The starting design is a nanobody, a single-domain antibody, and its target is a bacterial DUF3052 family protein. Every structure and outcome below is computed from a modelled interface, not measured, so whether any design really binds is unknown.

Target sequence: MAAAGYSLTPLAKKLGLKPGFLVKFINPPDYYWTLFTNIPDDLISENDTSVKKNFIHCFFTAAKDLFENLPHIRQELLEDGMIWVSWYKSSSGIKTDITEDVVRDFALKIGLVDIKVCAIDEKWSGLKLVIPVKDRLKKL

Starting design: EVQLVESGGGLVQAGGSLGLSCSASGLKFSLFKMGWYRQAPGKQREFVARISNSGRTTYADTVKGRFTISRDNAKNTVYLQMNSLKPEDTAVYYCSSDLMGLFQYWGQGTLVTVSS

Here is the predicted structure of the unmutated complex.
């Protein structure tokens, strides 16, 4: 079966999932797991807000929810971790007040920088956010 | 509906061999860790073997060297090859599946009886 879309890279690799990651998923579409052909070994779902994660993927449909929740999500992130923020593509035909610029501009205000953008599927875009290296706390 | 269906159980003499299989449906098999557990009469269910998405295996100490777990993602099937069987291996063997602790499923079990 030929791969769909513009990339043959498996989604887990595009997102940067790695073996052993502590992961959290916020409001994923019901079909989220059908998008993957494989996943790395030993991923551990961690929903406790006091435990820092390597990888968080959150889905938003309204900018108000993005602005209210992303700062709290940032507090759950390991210094070298990543947050993927997803929103509906303009080409999906689904109305939203979230754009890539909205996500990027707000992320910068709260101390996150964007690394790359990619399609998650035919409806959702994703923007990868990290804590800038210069702002990371030194391990003691 | 997720279904795990074990087969291959039966009566075997001590020292013998037996192969179990578990067919899975209703799930994206390649994403799941697969495993085997067993329960002898009057005892708690115990871990036997597990195989990760990528094929990495883990065994209970009591079966290491005698049992081999494997999987065939094209057939949605996990296998347990049991060699050098002992009467202590007599149990109902259950197939299990797990995705990150979020989705866990069990089969109905297949009886293995090892006579001395």
């Amino acid at each position: 079966m030929a791969a769909a879309g513009y990339s043959l890279t498996p989604l887990a690799k595009k997102l940067g999932l790695k073996p052993g990651f502590l992961v959290k998923f916020i409001n994923p579409p019901d079909y989220y797991w059908t998008l993957f052909t494989n996943i790395p070994d030993d991923l551990i779902s961690e929903n406790d807000t006091s435990v820092k994660k390597n990888f968080i993927h959150c889905f938003f449909t309204a900018a108000k929810d993005l602005f209210e929740n992303l700062p709290h999500i940032r507090q759950e992130l390991l210094e070298d971790g990543m947050i993927w923020v997803s929103w509906y593509k303009s080409s999906s035909g689904i109305k939203t007040d979230i754009t890539e610029d909205v996500v990027r501009d707000f992320a910068l205000k709260i101390g996150l920088v964007d690394i790359k953008v990619c399609a998650i599927d035919e409806k959702w875009s994703g923007l990868k956010l990290v804590i800038p290296v210069k702002d990371r706390l030194k391990k003691l | 509906e997720v279904q795990l269906v074990e087969s291959g159980g039966g009566l075997v003499q001590a020292g013998g061999s037996l192969g179990l299989s578990c067919s899975a449906s209703g799930l994206k098999f390649s994403l799941f860790k697969m495993g085997w557990y067993r329960q002898a009469p009057g005892k708690q269910r115990e871990f036997v073997a597990r195989i990760s998405n990528s094929g990495r295996t883990t065994y209970a100490d009591t079966v290491k060297g005698r049992f081999t777990i494997s999987r065939d993602n094209a057939k949605n099937t996990v296998y347990l090859q049991m060699n050098s069987l002992k009467p202590e291996d007599t149990a109902v063997y259950y197939c299990s599946s797990d995705l990150m602790g979020l989705f866990q499923y069990w089969g109905q079990g297949t009886l293995v009886t090892v006579s001395s």

Residues are numbered sequentially along each chain. The modelled site on the target joins a nonpolar patch (V23, F25, W33) to a loop running from F36 to S45, with acidic D41 and D42 in its middle.

All three binder loops take part. In CDR1, the K28 side chain hydrogen-bonds to the backbone of target T34 and F36, S30 does the same to T37, and L31 lies against W33, F36, N38 and I39. In CDR2, S52 and S54 hydrogen-bond to target D41, while R56 forms a salt bridge with D41 and D42. In CDR3, M100 covers target F25, W33 and L43, and L102 touches S45. This design is the first incumbent; each variant is compared with the incumbent of its moment.

## Variant 1: S52R, N53G, L102V

Problem: Two neighbouring CDR2 residues and one near the end of CDR3 change together. Does the trio improve on the incumbent?

Solution: No, the variant ranks lower, and the incumbent stays. In the incumbent, S52 hydrogen-bonds to target D41, N53 makes only slight contact with I39 and D41, and L102 rests on S45. The model gives no dependable placement for the replacements. One possible reason is that glycine and valine offer less side chain than the residues they replace, but the edits can't be judged separately.

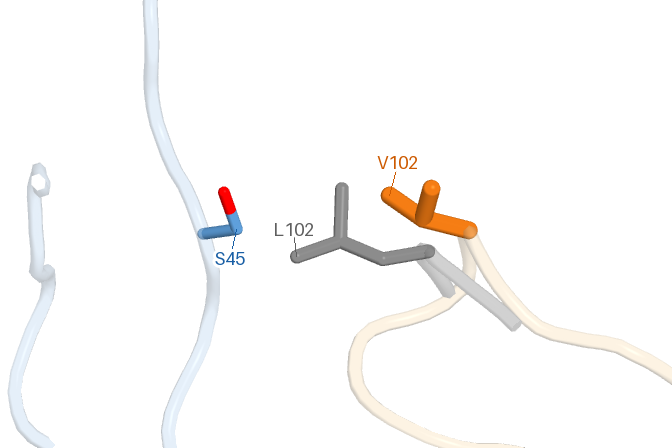
Close-up of L102V laid onto the earlier design's pose, with the old side chain gray, the new one orange and target residue S45 blue. Each close-up shows one of several predicted models, with close polar atoms joined by dashes; the discussion ignores those that don't recur across predictions.

## Variant 2: K28N, D98N, L102M

Problem: CDR1 trades a lysine for a shorter polar residue, and CDR3 takes a neutral residue at 98 and a methionine at 102. What does the set do?

Solution: It is strongly favored by the calculation, and all three edits carry forward. N28 still hydrogen-bonds to target backbone, now at W33 and F36. M102 keeps S45 and adds F25 and W33, while unedited N53 gains a hydrogen bond to D41. Residue 98 has no steady target contact before or after, so the contacts don't show what D98N contributes. Methionine's long, nonpolar side chain probably suits the patch, though no single edit earns the credit.

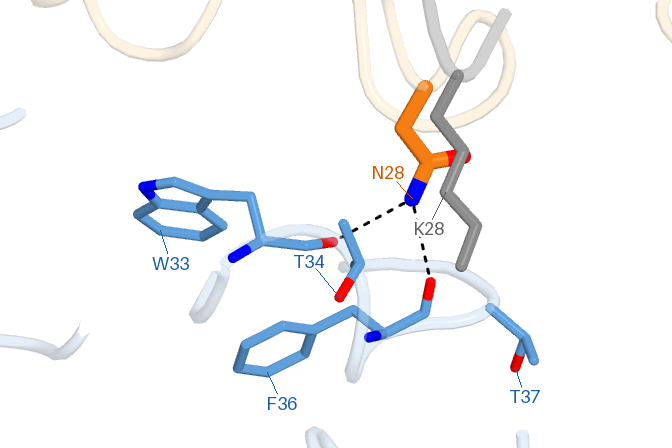
Close-up of K28N with target residues W33, T34, F36 and T37.

## Variant 3: S52K, M102L, F103I

Problem: CDR2 gains a positive charge, and two nonpolar CDR3 residues become other nonpolar residues. Is that an even trade?

Solution: The predicted effect is strongly negative, so the incumbent stays. Before the edits, S52 hydrogen-bonds to target D41, M102 covers F25, W33 and S45, and F103 lies against W33. Afterwards none of the three new residues has a trustworthy position. Losing the aromatic ring at 103 may matter, but the variant can't separate that from the other edits.

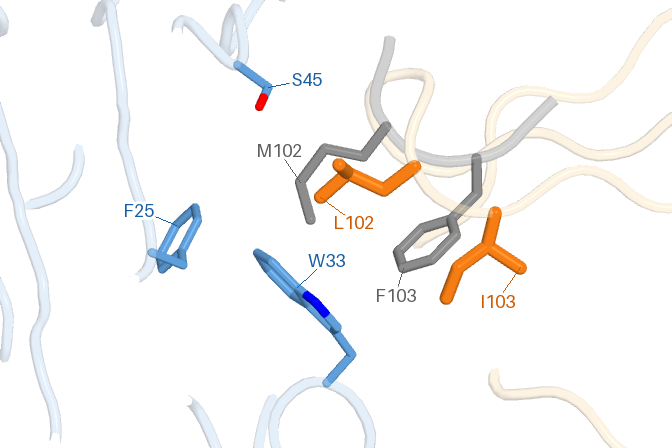
Close-up of M102L and F103I with target residues F25, W33 and S45.

## Variant 4: L99A

Problem: One CDR3 leucine is cut back to alanine. How much does that side chain matter?

Solution: A great deal, it seems: the variant comes out far behind in the prediction and is not kept. L99 lies against target W33, and with A99 the model no longer finds a reliable arrangement. As the only edit, L99A carries the whole predicted loss, probably because alanine is too small to cover the tryptophan.

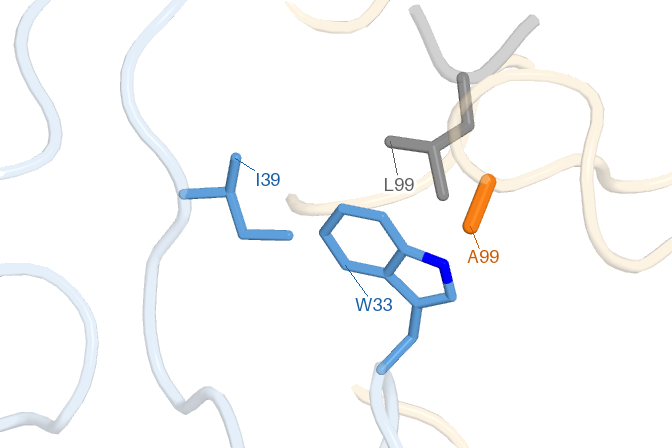
Close-up of L99A with target residues W33 and I39.

## Variant 5: N53R, R56N, M102T

Problem: In CDR2, position 53 gains a positive charge and position 56 loses one, while CDR3 swaps methionine for threonine. Can the charge simply move?

Solution: Not in this set, which is expected to hurt badly; the incumbent stays. N53 hydrogen-bonds to target D41 and to the backbone of I39, R56 forms its salt bridge with D41 and D42, and M102 covers F25, W33 and S45. None of the replacements is placed with confidence. Neutral asparagine can't form a salt bridge, a likely part of the loss, but the blame remains shared.

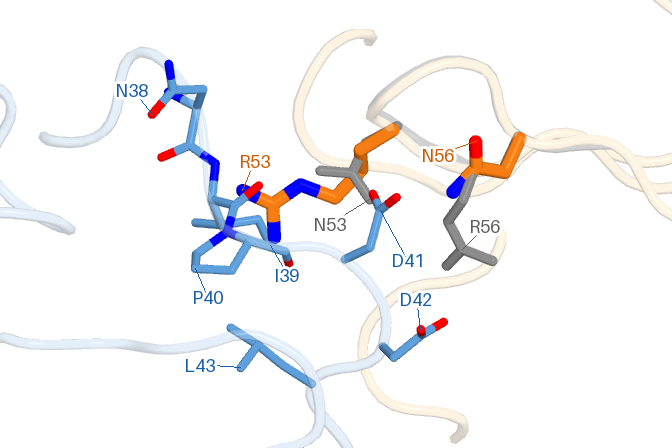
Close-up of N53R and R56N laid onto the earlier design's pose, with target residues N38, I39, P40, D41, D42 and L43.

## Variant 6: S30N, N53Q, L99M

Problem: Each loop receives one edit, and each new side chain is longer than the old. Does the extra length pay?

Solution: The variant ranks higher, and its three edits join the incumbent. N30 keeps the hydrogen bond to the backbone of target T37. Q53 gives up the side-chain hydrogen bonds of N53, but its own backbone now bonds to D41. M99 holds W33 and adds I39, which unedited M100 also reaches. The added nonpolar contact on I39 may explain the gain, though the three edits are not separated.

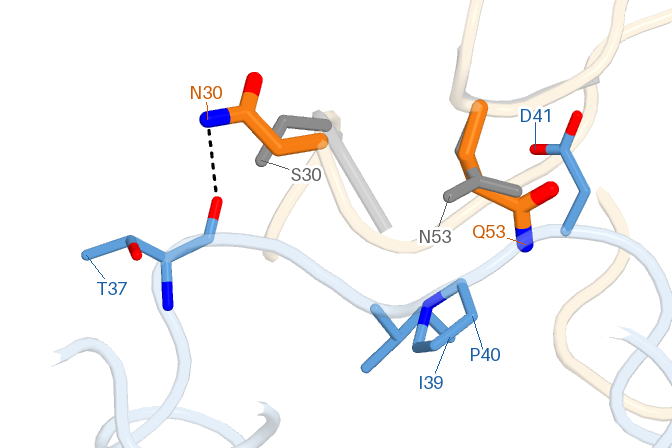
Close-up of N53Q and S30N with target residues T37, I39, P40 and D41.

## Variant 7: S54G

Problem: A CDR2 serine loses its side chain altogether. Is the backbone enough here?

Solution: Not quite: the edit is disfavored by the calculation, and S54 stays. The serine meets target D41 twice, through a backbone hydrogen bond and a side-chain one. G54 keeps only the first. With nothing else edited, the missing hydroxyl is the likely cause.

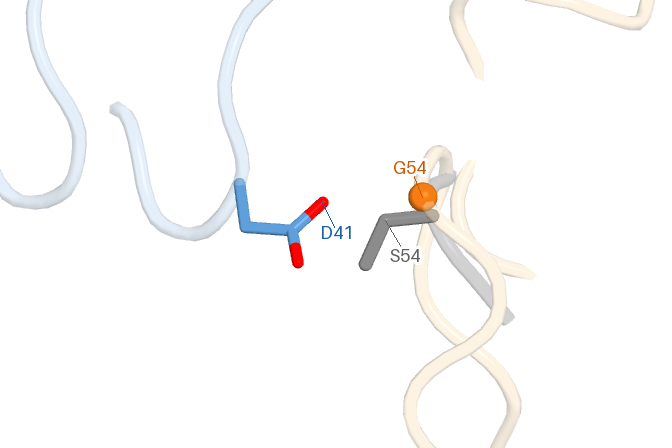
Close-up of S54G with target residue D41.

## Variant 8: S52F

Problem: A small polar CDR2 residue becomes a large aromatic one beside an acidic part of the target. Does that cost or pay?

Solution: It pays, as the variant comes out ahead in the prediction and F52 is carried forward. The hydrogen bond from S52 to target D41 disappears, and the phenylalanine rests against D41 instead. Elsewhere, Q53 gains contact with I39, while M100 loses I44. The larger nonpolar surface may outweigh the lost hydrogen bond, but the contacts alone don't settle it.

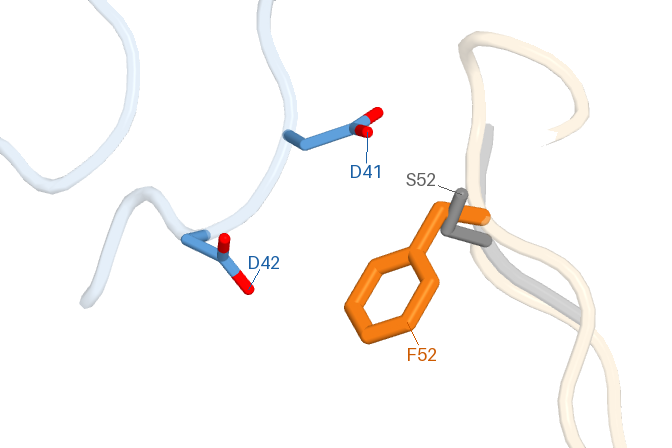
Close-up of S52F with target residues D41 and D42.

## Variant 9: L31Y, F52S, S54T

Problem: CDR1 takes a tyrosine, position 52 returns to serine, and S54 becomes threonine. How does the combination fare?

Solution: It ranks much lower, and the incumbent is unchanged. L31 lies against target W33, F36, N38 and I39, F52 rests on D41, and S54 hydrogen-bonds to D41. All three replacements lack a settled position in the model. Tyrosine's bulk and hydroxyl may fit poorly where leucine sat, but this variant can't isolate it.

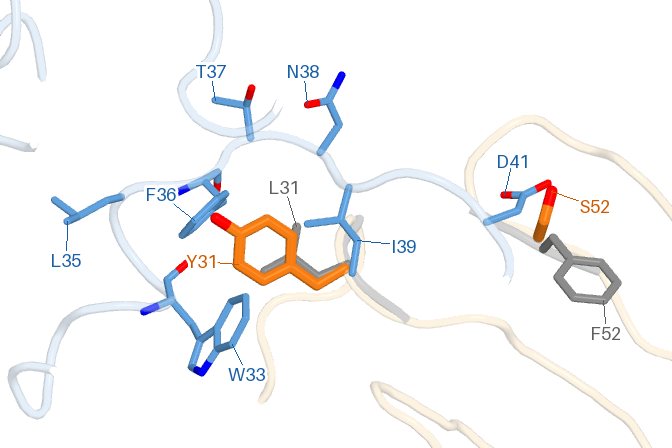
Close-up of L31Y and F52S laid onto the earlier design's pose, with target residues W33, L35, F36, T37, N38, I39 and D41.

## Variant 10: N28W, R56Y, F103V

Problem: Two polar positions, one in CDR1 and one in CDR2, become aromatic, while a CDR3 aromatic becomes valine. Does moving the rings help?

Solution: The calculation strongly disfavors it, and nothing is kept. N28 hydrogen-bonds to the backbone of target W33 and F36, R56 pairs with D41 and D42, and F103 lies against W33. The model can't place the new residues dependably. Tyrosine lacks arginine's positive charge, which plausibly contributes alongside the other changes.

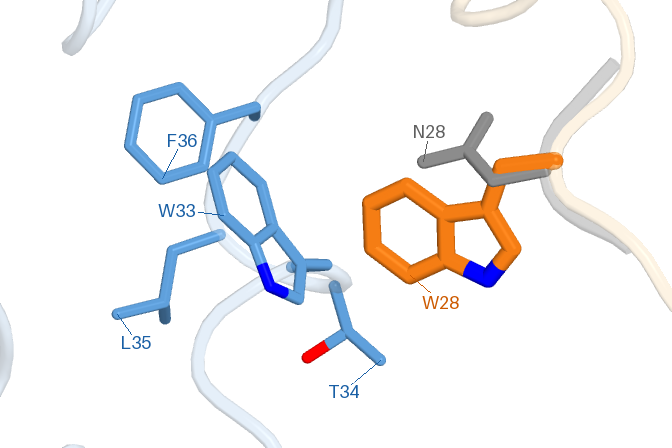
Close-up of N28W laid onto the earlier design's pose, with target residues W33, T34, L35 and F36.

## Variant 11: F52S, Q53N, M102L

Problem: Three positions go back to residues seen earlier or close to them, two in CDR2 and one in CDR3. Is anything lost?

Solution: Yes, the predicted effect is negative, and the incumbent stays. S52 recovers its hydrogen bond to target D41 in place of F52's packing. N53 only grazes I39, P40 and D41, where Q53 had firmer contact with I39 and a backbone hydrogen bond to D41. L102 keeps W33 and S45 but loses F25. Less nonpolar contact is a reasonable explanation for the set as a whole.

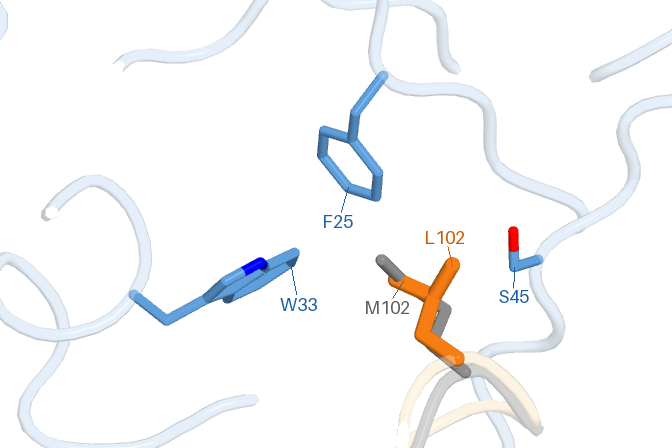
Close-up of M102L with target residues F25, W33 and S45.

## Variant 12: L31G

Problem: The CDR1 leucine is reduced to glycine, with no other edit. Can the other loops compensate?

Solution: Apparently not; the edit is expected to hurt severely, and L31 remains. The leucine touches target W33, F36, N38 and I39, and without it the modelled placement is no longer reliable. Glycine has no side chain to fill that space, which probably accounts for the loss.

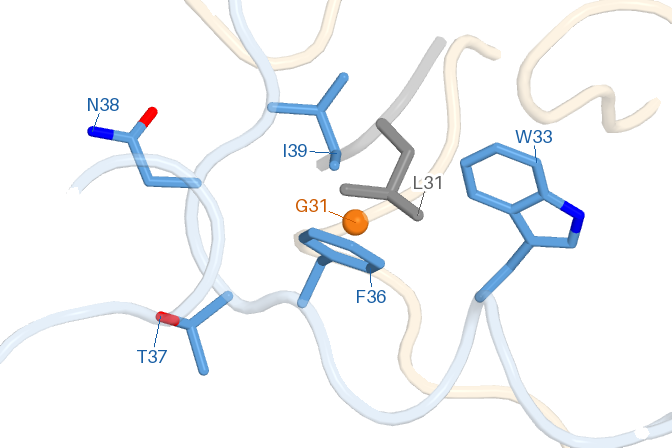
Close-up of L31G with target residues W33, F36, T37, N38 and I39.

## Variant 13: Q53T, R56Q, M100F

Problem: CDR2 takes a shorter polar residue and gives up a charge, while a CDR3 methionine becomes phenylalanine. What is the result?

Solution: The variant falls far behind in the prediction, so the incumbent stands. Q53 touches target I39 and bonds to D41 through its backbone, R56 pairs with D41 and D42, and M100 covers F25, W33, I39 and L43 while sharing a backbone hydrogen bond with S45. No new residue is confidently placed. Glutamine is polar but uncharged, so losing the salt bridge may be part of the cost.

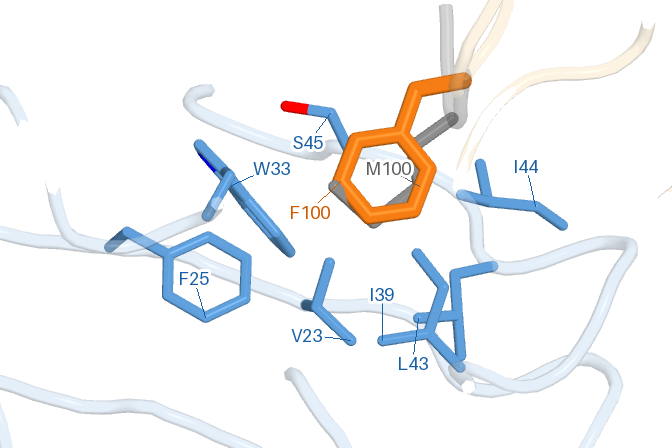
Close-up of M100F with target residues V23, F25, W33, I39, L43, I44 and S45.

## Variant 14: Q53R, M99V, F103Y

Problem: CDR2 gains a positive charge, and CDR3 takes a shorter nonpolar residue at 99 and a hydroxyl on the ring at 103. Do these smaller shifts hold up?

Solution: They don't; the variant ranks far lower and is dropped. Q53 touches target I39 and bonds to D41, M99 covers W33 and I39, and F103 lies against W33. The replacements have no dependable pose. Valine's shorter reach at 99 is one plausible factor among three.

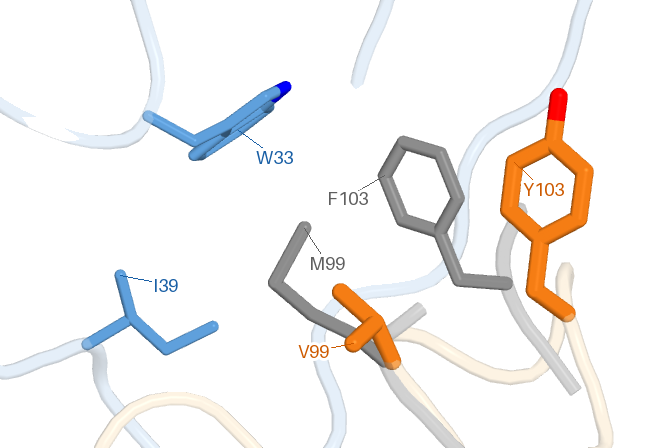
Close-up of F103Y and M99V laid onto the earlier design's pose, with target residues W33 and I39.

## Variant 15: L31F, F52Y, M100F

Problem: One position in each loop ends up aromatic: phenylalanine at 31 and 100, tyrosine at 52. Does the target welcome more rings?

Solution: Not in this combination, for which the predicted effect is strongly negative; the incumbent is kept. L31 touches target W33, F36, N38 and I39, F52 rests on D41, and M100 covers F25, W33, I39 and L43. The model loses confidence in all three positions. Rigid rings may fit less well than flexible side chains at 31 and 100, but the edits are not separated.

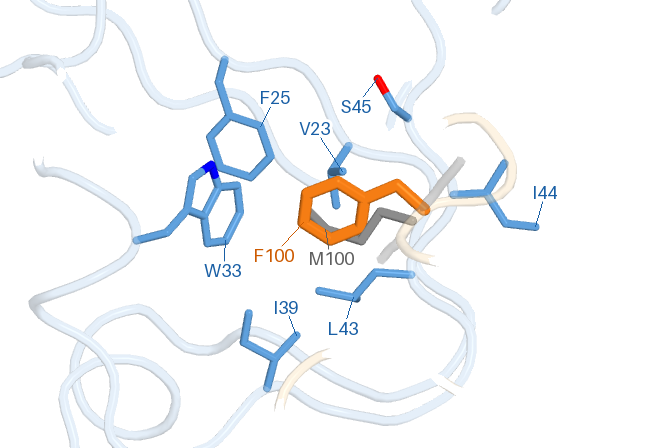
Close-up of M100F with target residues V23, F25, W33, I39, L43, I44 and S45.

## The overall best

The best design is the incumbent set by S52F. It carries K28N, S30N, S52F, N53Q, D98N, L99M and L102M, and is predicted to be far better than the start.

Final design: EVQLVESGGGLVQAGGSLGLSCSASGLNFNLFKMGWYRQAPGKQREFVARIFQSGRTTYADTVKGRFTISRDNAKNTVYLQMNSLKPEDTAVYYCSSNMMGMFQYWGQGTLVTVSS

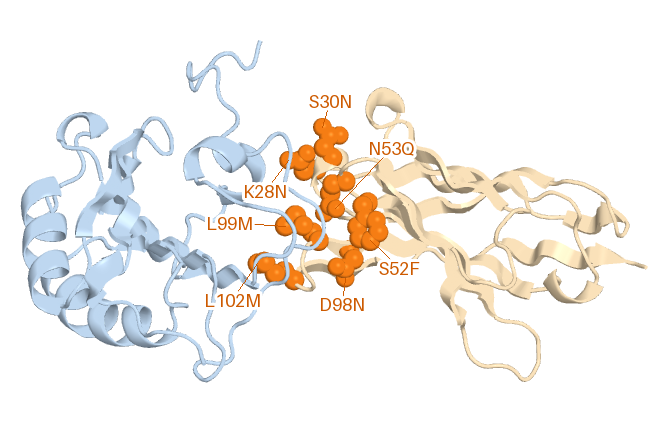
The whole final complex, with the target pale blue, the binder pale orange and the side chains that differ from the start as orange spheres.

## What this target wants from a binder

The predictions favor flexible, nonpolar side chains against the target's F25, W33 and I39. Binder L31 is the clearest case in CDR1, since glycine alone is costly there; tyrosine and phenylalanine also fail, but only in company. At 99, alanine alone is costly, and methionine appears in a favored set. Methionine at 100 and 102 also belongs to the best design, and every set that replaces either one loses. F103 is best left alone, although its edits were never tested singly.

Around target D41 and D42, keep R56: each set with a neutral residue there fares far worse, always alongside other edits. Keep the S54 side chain, whose loss alone is predicted to hurt. At 52, phenylalanine alone helps, while lysine, arginine and tyrosine appear only in losing sets. Glutamine suits 53 within a favored set, whereas arginine there appears only in losing ones.

Along the target's W33 to T37 backbone, small polar side chains at 28 and 30 serve well, with asparagine at both in the best design. Above all, avoid trimming the nonpolar contacts or giving up the positive charge at 56.